Student: The target is a CheW-like domain-containing protein from Shewanella: MIKSMLTKVINLEPRYLGLISVDMDLDAERIIIMDRISGSILNNTLRPQSGISKTIVSKNYTTLNNIIVGIVDDNMTYNCKFIDGIQAELVDANTVDISQ

The starting binder is a nanobody: EVQLQASGGGFVQPGGSLRLSCAASGSLFILYRKGWFRQAPGKEREFVSAISAFSGDKSYYADSVKGRFTISRDNSKNTVYLQMNSLRAEDTATYYCAPGVSLSSGYSPAYWGQGTQVTVSS

Structure prediction before any mutation:
């Protein structure tokens, strides 16, 4: 069948990554995401307009609890909030919605 | 996928109390705000209450329930609670819990899970 041959040509192989999606508090102004073992900063950005921060990380974080997530306010009105032991969601790079 | 399960509904007389529970798994629980919504037969689903992510230090309520309902979360049990006091007949509805508080976030009935029925009648 000619349709099945054309479909095969355009079929993409999955590429897996990790996604960390955080529904930030209204008063949170910045999100910081870190590897808890190395201390590496995986994200340090201002609150997006939607309030939902999305960070793409290595697939390795989808089987490890090595992520620290923090929300902070830049004017320092409130204490920051951090949680560790976070595991990223496994996602397909070809289909993931990273809109913020 | 989304694993939110509401429980704790039942029959109660006007003026009575009930406590609803909503259990969630993993990062959806602690990294997301949680909300309660309700739907009476023949009516649209309406917002009831929401609690902020992480420690849950911010709480939000619909005007119709302020002063009577209290939302809280217990991160050690991955559970959000709705304490409903001074119940009235108009509180009769199916109660649903959901991550986030905005319908524009792409929620569908499948992501709401099964609700828990609350019936207030004498």
């Amino acid at each position: 069948m000619i349709k099945s041959m054309l479909t095969k040509v355009i079929n993409l192989e999955p590429r897996y990554l990790g996604l960390i999606s955080v529904d930030m508090d209204l008063d949170a102004e910045r999100i910081i995401i870190m590897d808890r073992i190395s201390g590496s900063i995986l994200n340090n950005t201002l609150r997006p307009q939607s309030g939902i921060s999305k960070t793409i990380v290595s697939k390795n974080y989808t089987t490890l609890n090595n992520i620290i997530v923090g929300i902070v306010d830049d004017n320092m009105t409130y204490n920051c909030k951090f949680i560790d032991g976070i595991q990223a969601e496994l996602v397909d790079a070809n289909t993931v919605d990273i809109s913020q | 996928e989304v694993q939110l399960q509401a429980s704790g509904g039942g029959f109660v007389q006007p003026g009575g109390s009930l406590r609803l529970s909503c259990a969630a798994s993993g990062s959806l629980f602690i990294l997301y705000r949680k909300g309660w919504f309700r739907q009476a037969p023949g009516k649209e689903r309406e917002f009831v209450s929401a609690i902020s992510a992480f420690s849950g230090d911010k709480s939000y309520y619909a005007d119709s329930v302020k002063g009577r309902f209290t939302i809280s979360r217990d991160n050690s049990k991955n559970t959000v609670y709705l304490q409903m006091n001074s119940l009235r007949a108009e509180d009769t509805a199916t109660y649903y819990c959901a991550p986030g508080v905005s319908l524009s976030s792409g929620y569908s009935p499948a992501y709401w899970g099964q609700g828990t029925q609350v019936t207030v009648s004498s």

What is the site like?

Tutor: Its strands carry hydrophobic residues, including V22, V69, I71, I83 and I86, along with a basic K81. An adjoining loop holds the acidic D23, D25 and D27. Numbering is sequential along each chain, with no antibody scheme. All structures and binding effects here are computed, not measured.

Student: With the starting design as the reference, what do R33Y in CDR1 and D57T and K58R in CDR2 do?

Tutor: They reduce predicted binding. Neither the reference nor this mutant can be placed reliably on the target, so contacts offer no explanation.

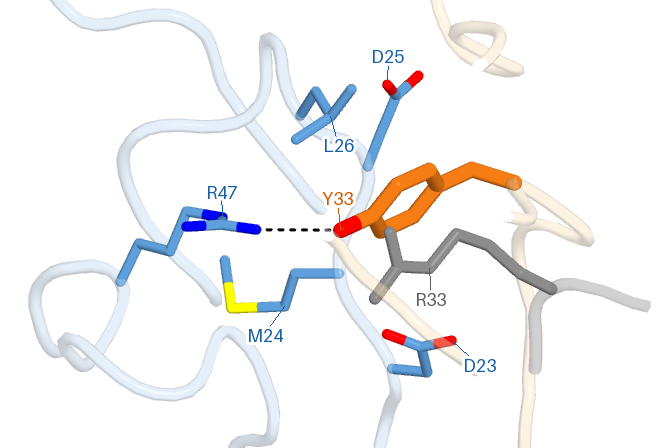
R33Y near target D23, D25 and R47, with the old side chain gray, the new one orange and target residues blue. Only one of the repeated predictions is pictured each time, with dashes for its possible hydrogen bonds; some don't hold up in repeat predictions, and the text doesn't count them.

Student: What about L31P in CDR1 with S52V in CDR2?

Tutor: Predicted binding is reduced. Proline restricts the backbone and valine removes a hydroxyl, but without a dependable pose the cause stays open.

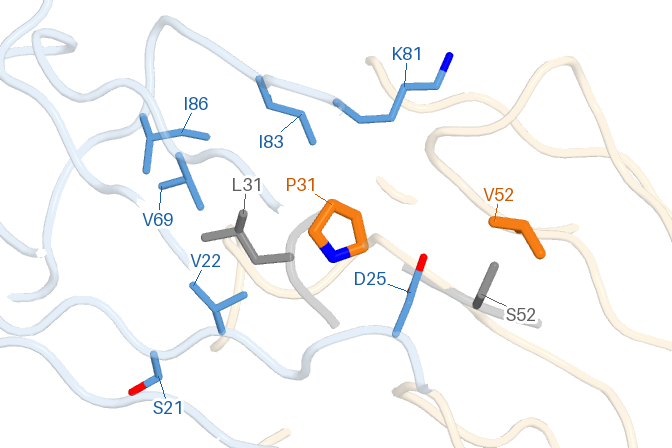
L31P and S52V with target V22, D25, V69 and I86.

Student: And Y32F alone, in CDR1?

Tutor: That also reduces predicted binding. The ring loses only its hydroxyl, and the placement is too uncertain to say why that matters.

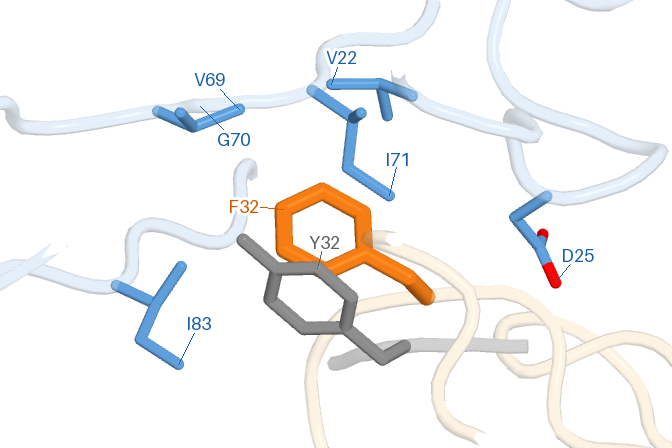
Y32F with target V22, V69 and I83, the old binder laid onto the new pose.

Student: What happens with S55D in CDR2?

Tutor: Predicted binding is improved, and this mutant becomes the reference. A credible pose emerges, with the new aspartate just grazing target K81. Opposite charges may help, though so light a contact is an incomplete explanation.

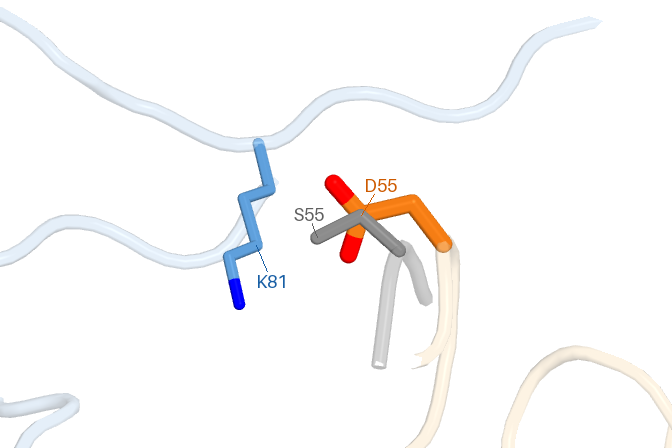
S55D with target K81.

Student: How does Y32W fare alongside L103P in CDR3?

Tutor: The pair improves predicted binding, and both changes are kept. Binder Y32 rests against target S21 and D23. The larger tryptophan retains those contacts, reaches target I52 and hydrogen-bonds to the backbone of S21. Position 103 has no lasting contact before or after, so tryptophan is the likelier contributor, although the two changes aren't separated.

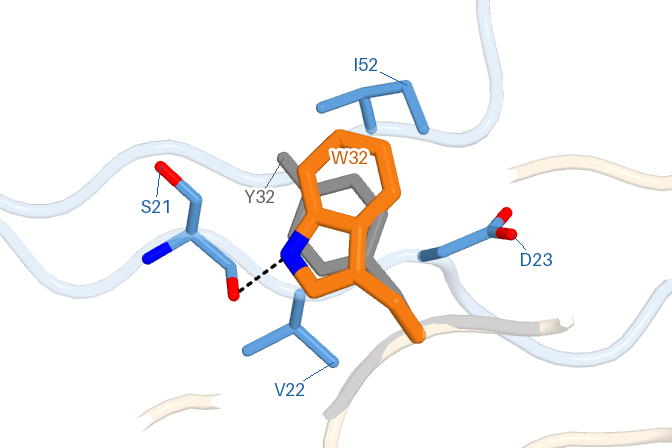
Y32W with target S21, D23 and I52.

Student: What does L31R do?

Tutor: Predicted binding is greatly reduced, and the pose becomes uncertain. In the reference, binder L31 nestles against target V22, V69 and I86 while its backbone hydrogen-bonds to that of D23. A long, charged arginine probably suits this hydrophobic patch poorly.

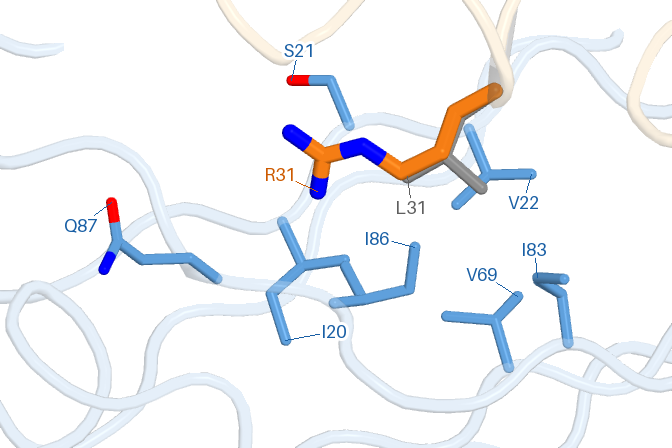
L31R with target V22, V69 and I86.

Student: Suppose L31Y comes with L28K, also in CDR1?

Tutor: There is a large reduction in predicted binding, with no reliable placement. Binder L28 only brushes the target, around L19, I86 and E89, whereas L31 sits against the hydrophobic patch. Tyrosine may be too bulky or polar there, but the lysine could contribute too.

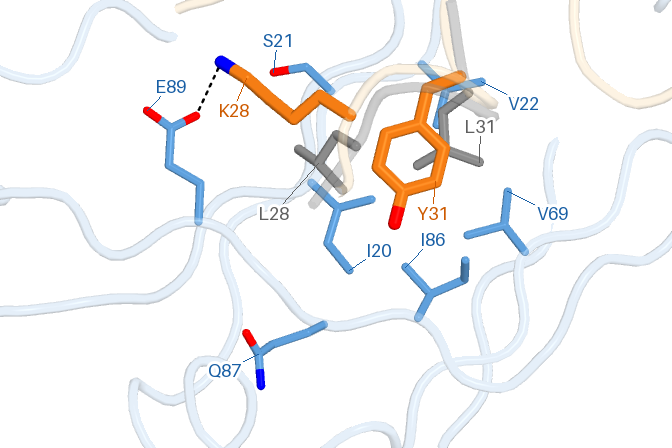
L31Y and L28K with target V22, V69, I86 and E89.

Student: And L31R combined with R33W and K58Y?

Tutor: Predicted binding is again sharply reduced, and no clear pose remains. In the reference, binder R33 forms a salt bridge with target D23, and binder K58 with target D25 and D27. Aromatic replacements remove both positive charges facing that acidic loop. Still, L31R alone does severe damage, so their own cost is unknown.

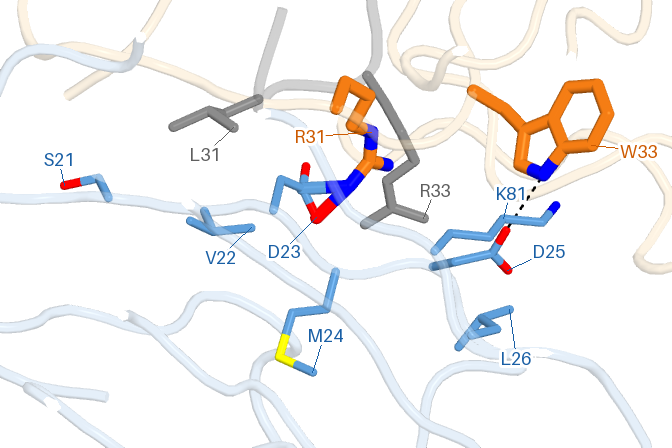
L31R and R33W with target V22, D23 and D25.

Student: What comes of I30S, S52P and S102T, one in each CDR?

Tutor: Together they improve predicted binding, giving a new reference. Serine 30 touches target I83 as isoleucine does, and position 102 makes no stable contact either way. Proline 52, unlike the serine, lies against target D25. Binder A53 and F54 also gain backbone hydrogen bonds to D25, so proline may shape CDR2 around that aspartate. Binder D55 and D57 lose their salt bridges to target K81, but D57 also escapes a close approach to the like-charged D25.

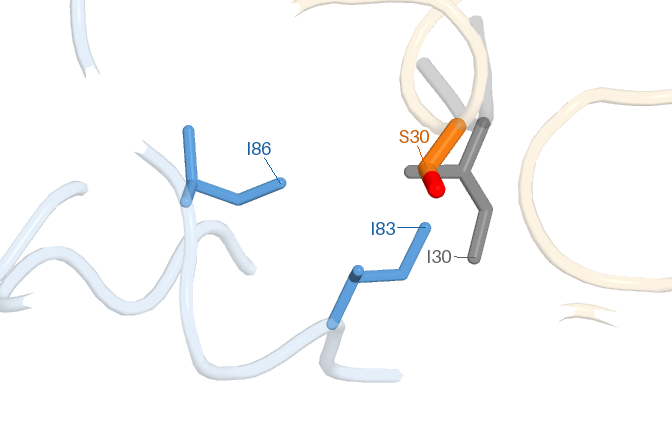
I30S with target I83 and I86.

Student: How about S30D, L31M and R33G, all in CDR1?

Tutor: Predicted binding is strongly reduced, leaving no trustworthy pose. Aspartate puts a charge where serine meets target I83, methionine replaces the branched leucine on the hydrophobic patch, and glycine cannot form the salt bridge to target D23. Any of these could matter.

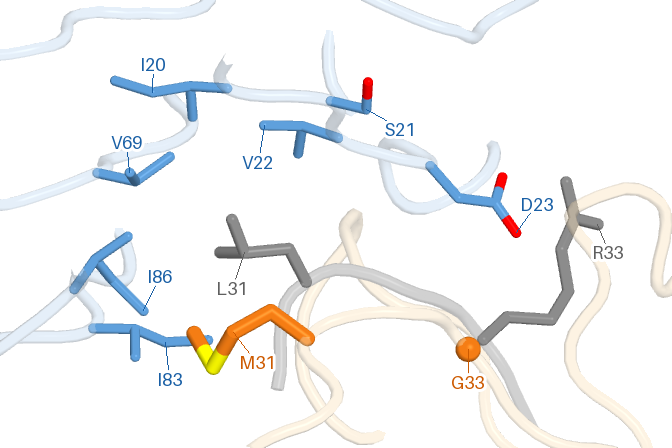
L31M and R33G with target V22, D23 and I83, the mutant laid onto the reference pose.

Student: What about L31D with D55H?

Tutor: This mutant has much reduced predicted binding and cannot be placed with confidence. Binder L31 contacts target V22, V69, I83 and I86, where a carboxylate would probably shed water with little compensation. Histidine also removes the negative charge lying against target K81.

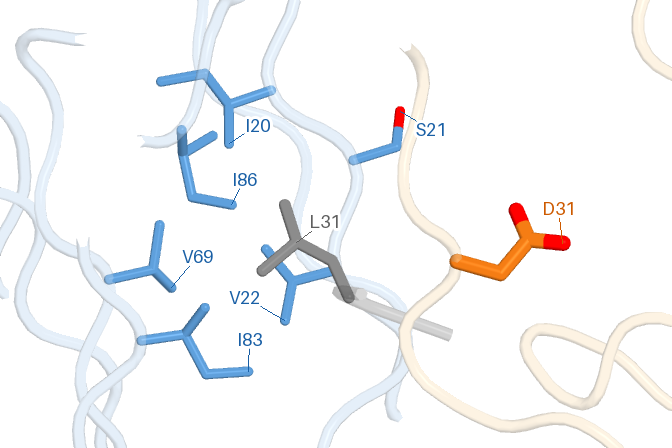
L31D with target V22, V69, I83 and I86, the mutant laid onto the reference pose.

Student: And R33Q with F54H in CDR2?

Tutor: They reduce predicted binding heavily, and the pose is unresolved. Binder F54 lies among target V22, V69, I71 and I83, also touching D25 and K81. Histidine's smaller, more polar ring probably fits that largely greasy surface less well. Meanwhile, neutral glutamine cannot replace arginine's charge pairing with target D23.

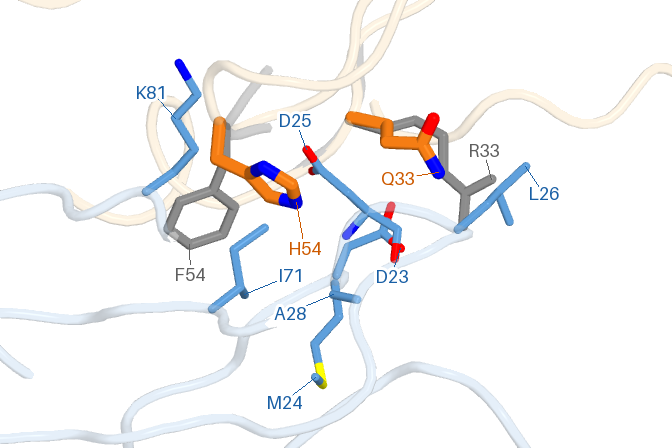
F54H and R33Q with target D23, D25, I71 and K81, the mutant laid onto the reference pose.

Student: What do S27N and W32T in CDR1 do with A53Y in CDR2?

Tutor: Predicted binding is greatly reduced, with no dependable pose. In the reference, binder S27 hydrogen-bonds to the backbone of target Q87, and the backbone of binder A53 to target D25. Threonine lacks tryptophan's reach across target S21, D23 and I52, and tyrosine might crowd CDR2, but the effects can't be disentangled.

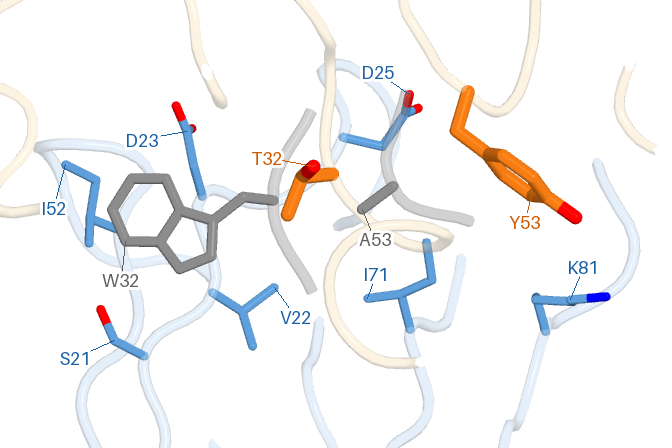
W32T and A53Y with target S21, D23, D25 and I52.

Student: How do F54L and K58L fare?

Tutor: The reduction in predicted binding is large, and the placement becomes doubtful. Leucine keeps position 54 hydrophobic but lacks the broad, flat ring. At 58 it replaces a lysine that pairs with target D27 and leans on target Y78. Either loss could be responsible.

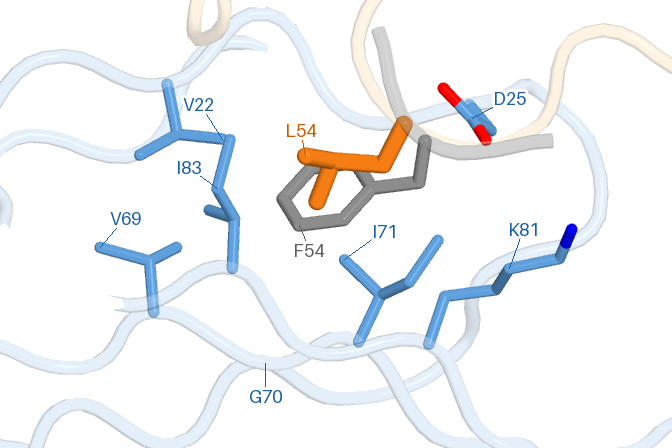
F54L with target V22, V69, I71 and I83.

Student: What about G56P in CDR2 and G106S in CDR3?

Tutor: Predicted binding is improved, and both changes join the reference. Neither position holds a steady contact with the target before or after, so contacts don't explain it. Replacing flexible glycines might steady the loops, but that is conjecture.

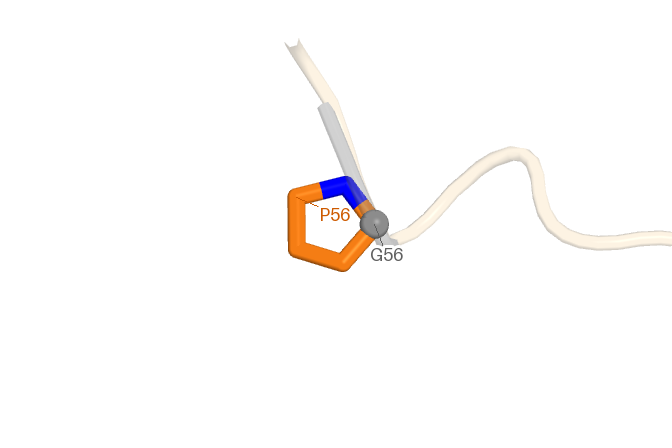
G56P, with no target residue close enough to draw.

Student: And F54V, D55S and K58H together?

Tutor: They sharply reduce predicted binding, and no convincing pose survives. Valine probably covers much less of the hydrophobic surface than phenylalanine. Serine removes the charge beside target K81, and a mostly neutral histidine is a poor substitute in the salt bridge with target D27.

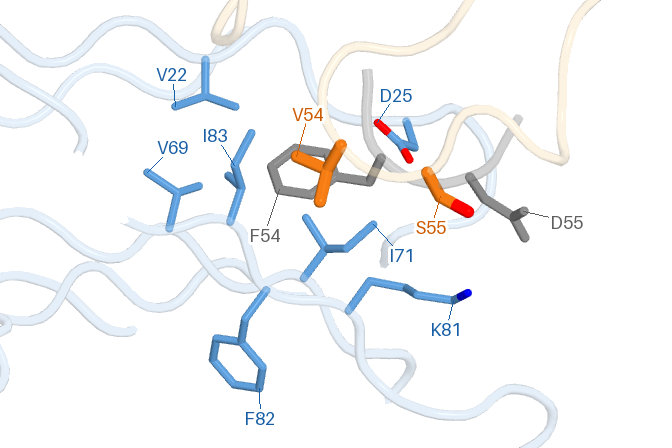
F54V and D55S with target V22, D25, I71 and K81.

Student: What happens with L28M, F54I and the CDR3 change G100S?

Tutor: Predicted binding is greatly reduced, though a pose remains. Isoleucine keeps most of phenylalanine's partners but loses target G70. Methionine only skims target E89, where leucine makes fuller contact, and position 100 still grazes target D23. Elsewhere, binder L31 loses target V69, binder W32 loses its hydrogen bond to target S21, and binder R33 approaches the like-charged target R47. This suggests that the changes also disturb how CDR1 sits.

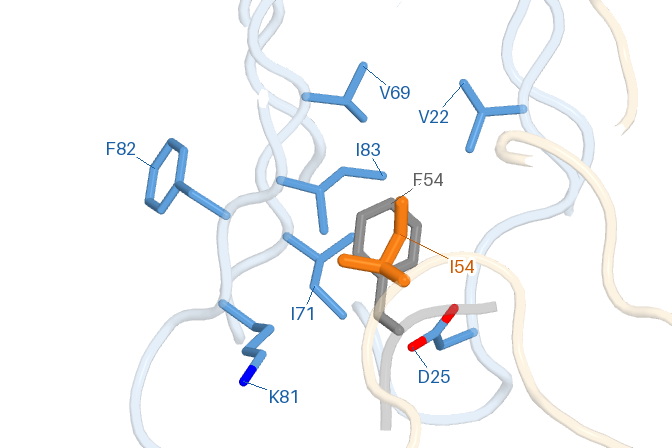
F54I with target V22, V69, I71 and I83.

Student: How about S27N, R33Y and G100E?

Tutor: Predicted binding is reduced. Tyrosine 33 keeps the backbone hydrogen bond to target D23, touches D25 and bonds to the backbone of L26, but gives up the salt bridge. Asparagine 27 bonds to target Q87 in place of serine's bond to its backbone, and glutamate 100 loses glycine's faint contact with D23. The new contacts may not repay making the binder more negative near an acidic loop.

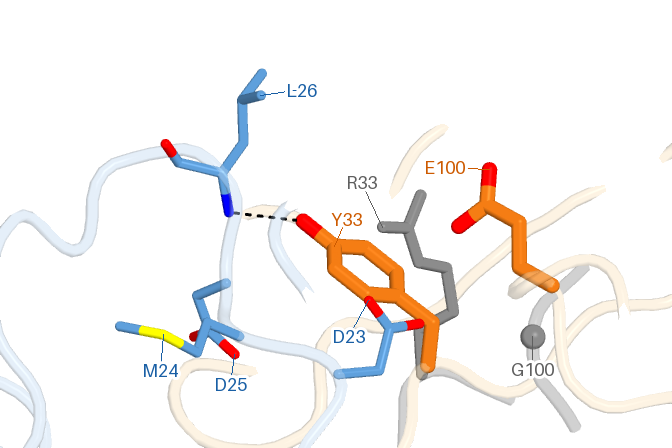
R33Y and G100E with target D23, D25 and L26.

Student: And S27R, L28M and L31E?

Tutor: These reduce predicted binding too. Glutamate 31 keeps the backbone bond to target D23 and the contact with V22, but loses V69, I83 and I86. A charge here can therefore leave a pose intact, apparently at the cost of hydrophobic packing. Arginine 27 rests on target Q87 without serine's hydrogen bond, and methionine 28 hardly reaches target E89.

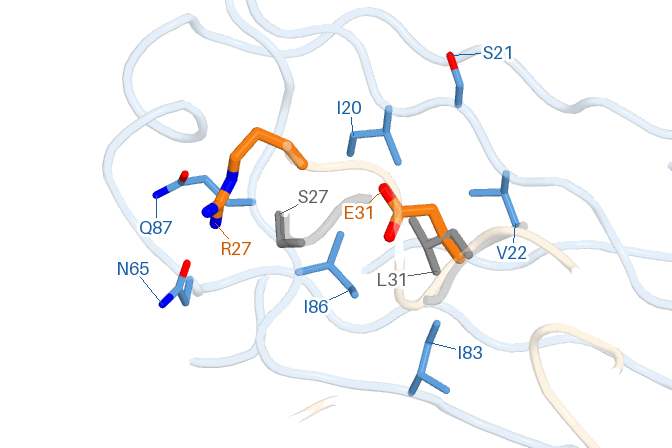
L31E and S27R with target V22, I83, I86 and Q87.

Student: Which design comes out best overall?

Tutor: The reference carrying I30S, Y32W, S52P, S55D, G56P, S102T, L103P and G106S. Its predicted binding is greatly improved over the start, and its interface is modelled with confidence.

Its sequence is: EVQLQASGGGFVQPGGSLRLSCAASGSLFSLWRKGWFRQAPGKEREFVSAIPAFDPDKSYYADSVKGRFTISRDNSKNTVYLQMNSLRAEDTATYYCAPGVTPSSSYSPAYWGQGTQVTVSS

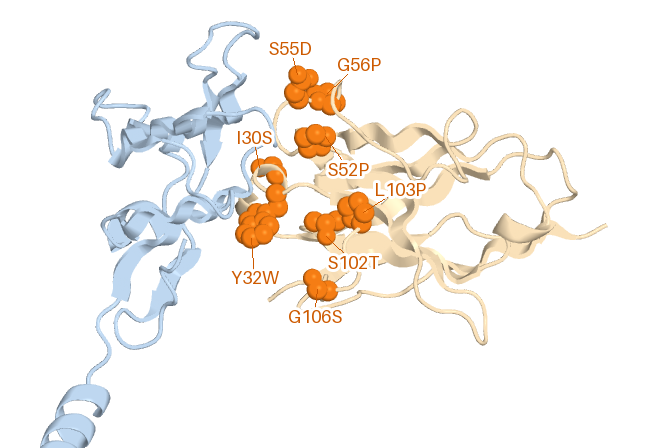
The final complex, with the target pale blue, the binder pale orange and side chains that differ from the start as orange spheres.

Student: So what does this target want from a binder?

Tutor: The predictions favor an interface carried by CDR1 and CDR2. At its center, binder L31 and F54 cover the hydrophobic strands, with leucine against target V22, V69, I83 and I86, and the phenyl ring extending to G70 and I71. Beside them, a large aromatic W32 spans target S21, D23 and I52, while binder S27 and L28 meet target Q87 and E89.

Along the acidic loop, they favor positive side chains at binder 33 and 58, paired with target D23 and D27. Target D25 is held by backbone hydrogen bonds from binder 53 to 55, with proline at 52 alongside and aspartate at 55 against target K81.

They disfavor charged or bulky replacements for L31, smaller or more polar residues at 32 and 54, and removal of the positive charges at 33 and 58. Most of those changes appear only in combination, so the overall pattern is better supported than any one residue's share in it.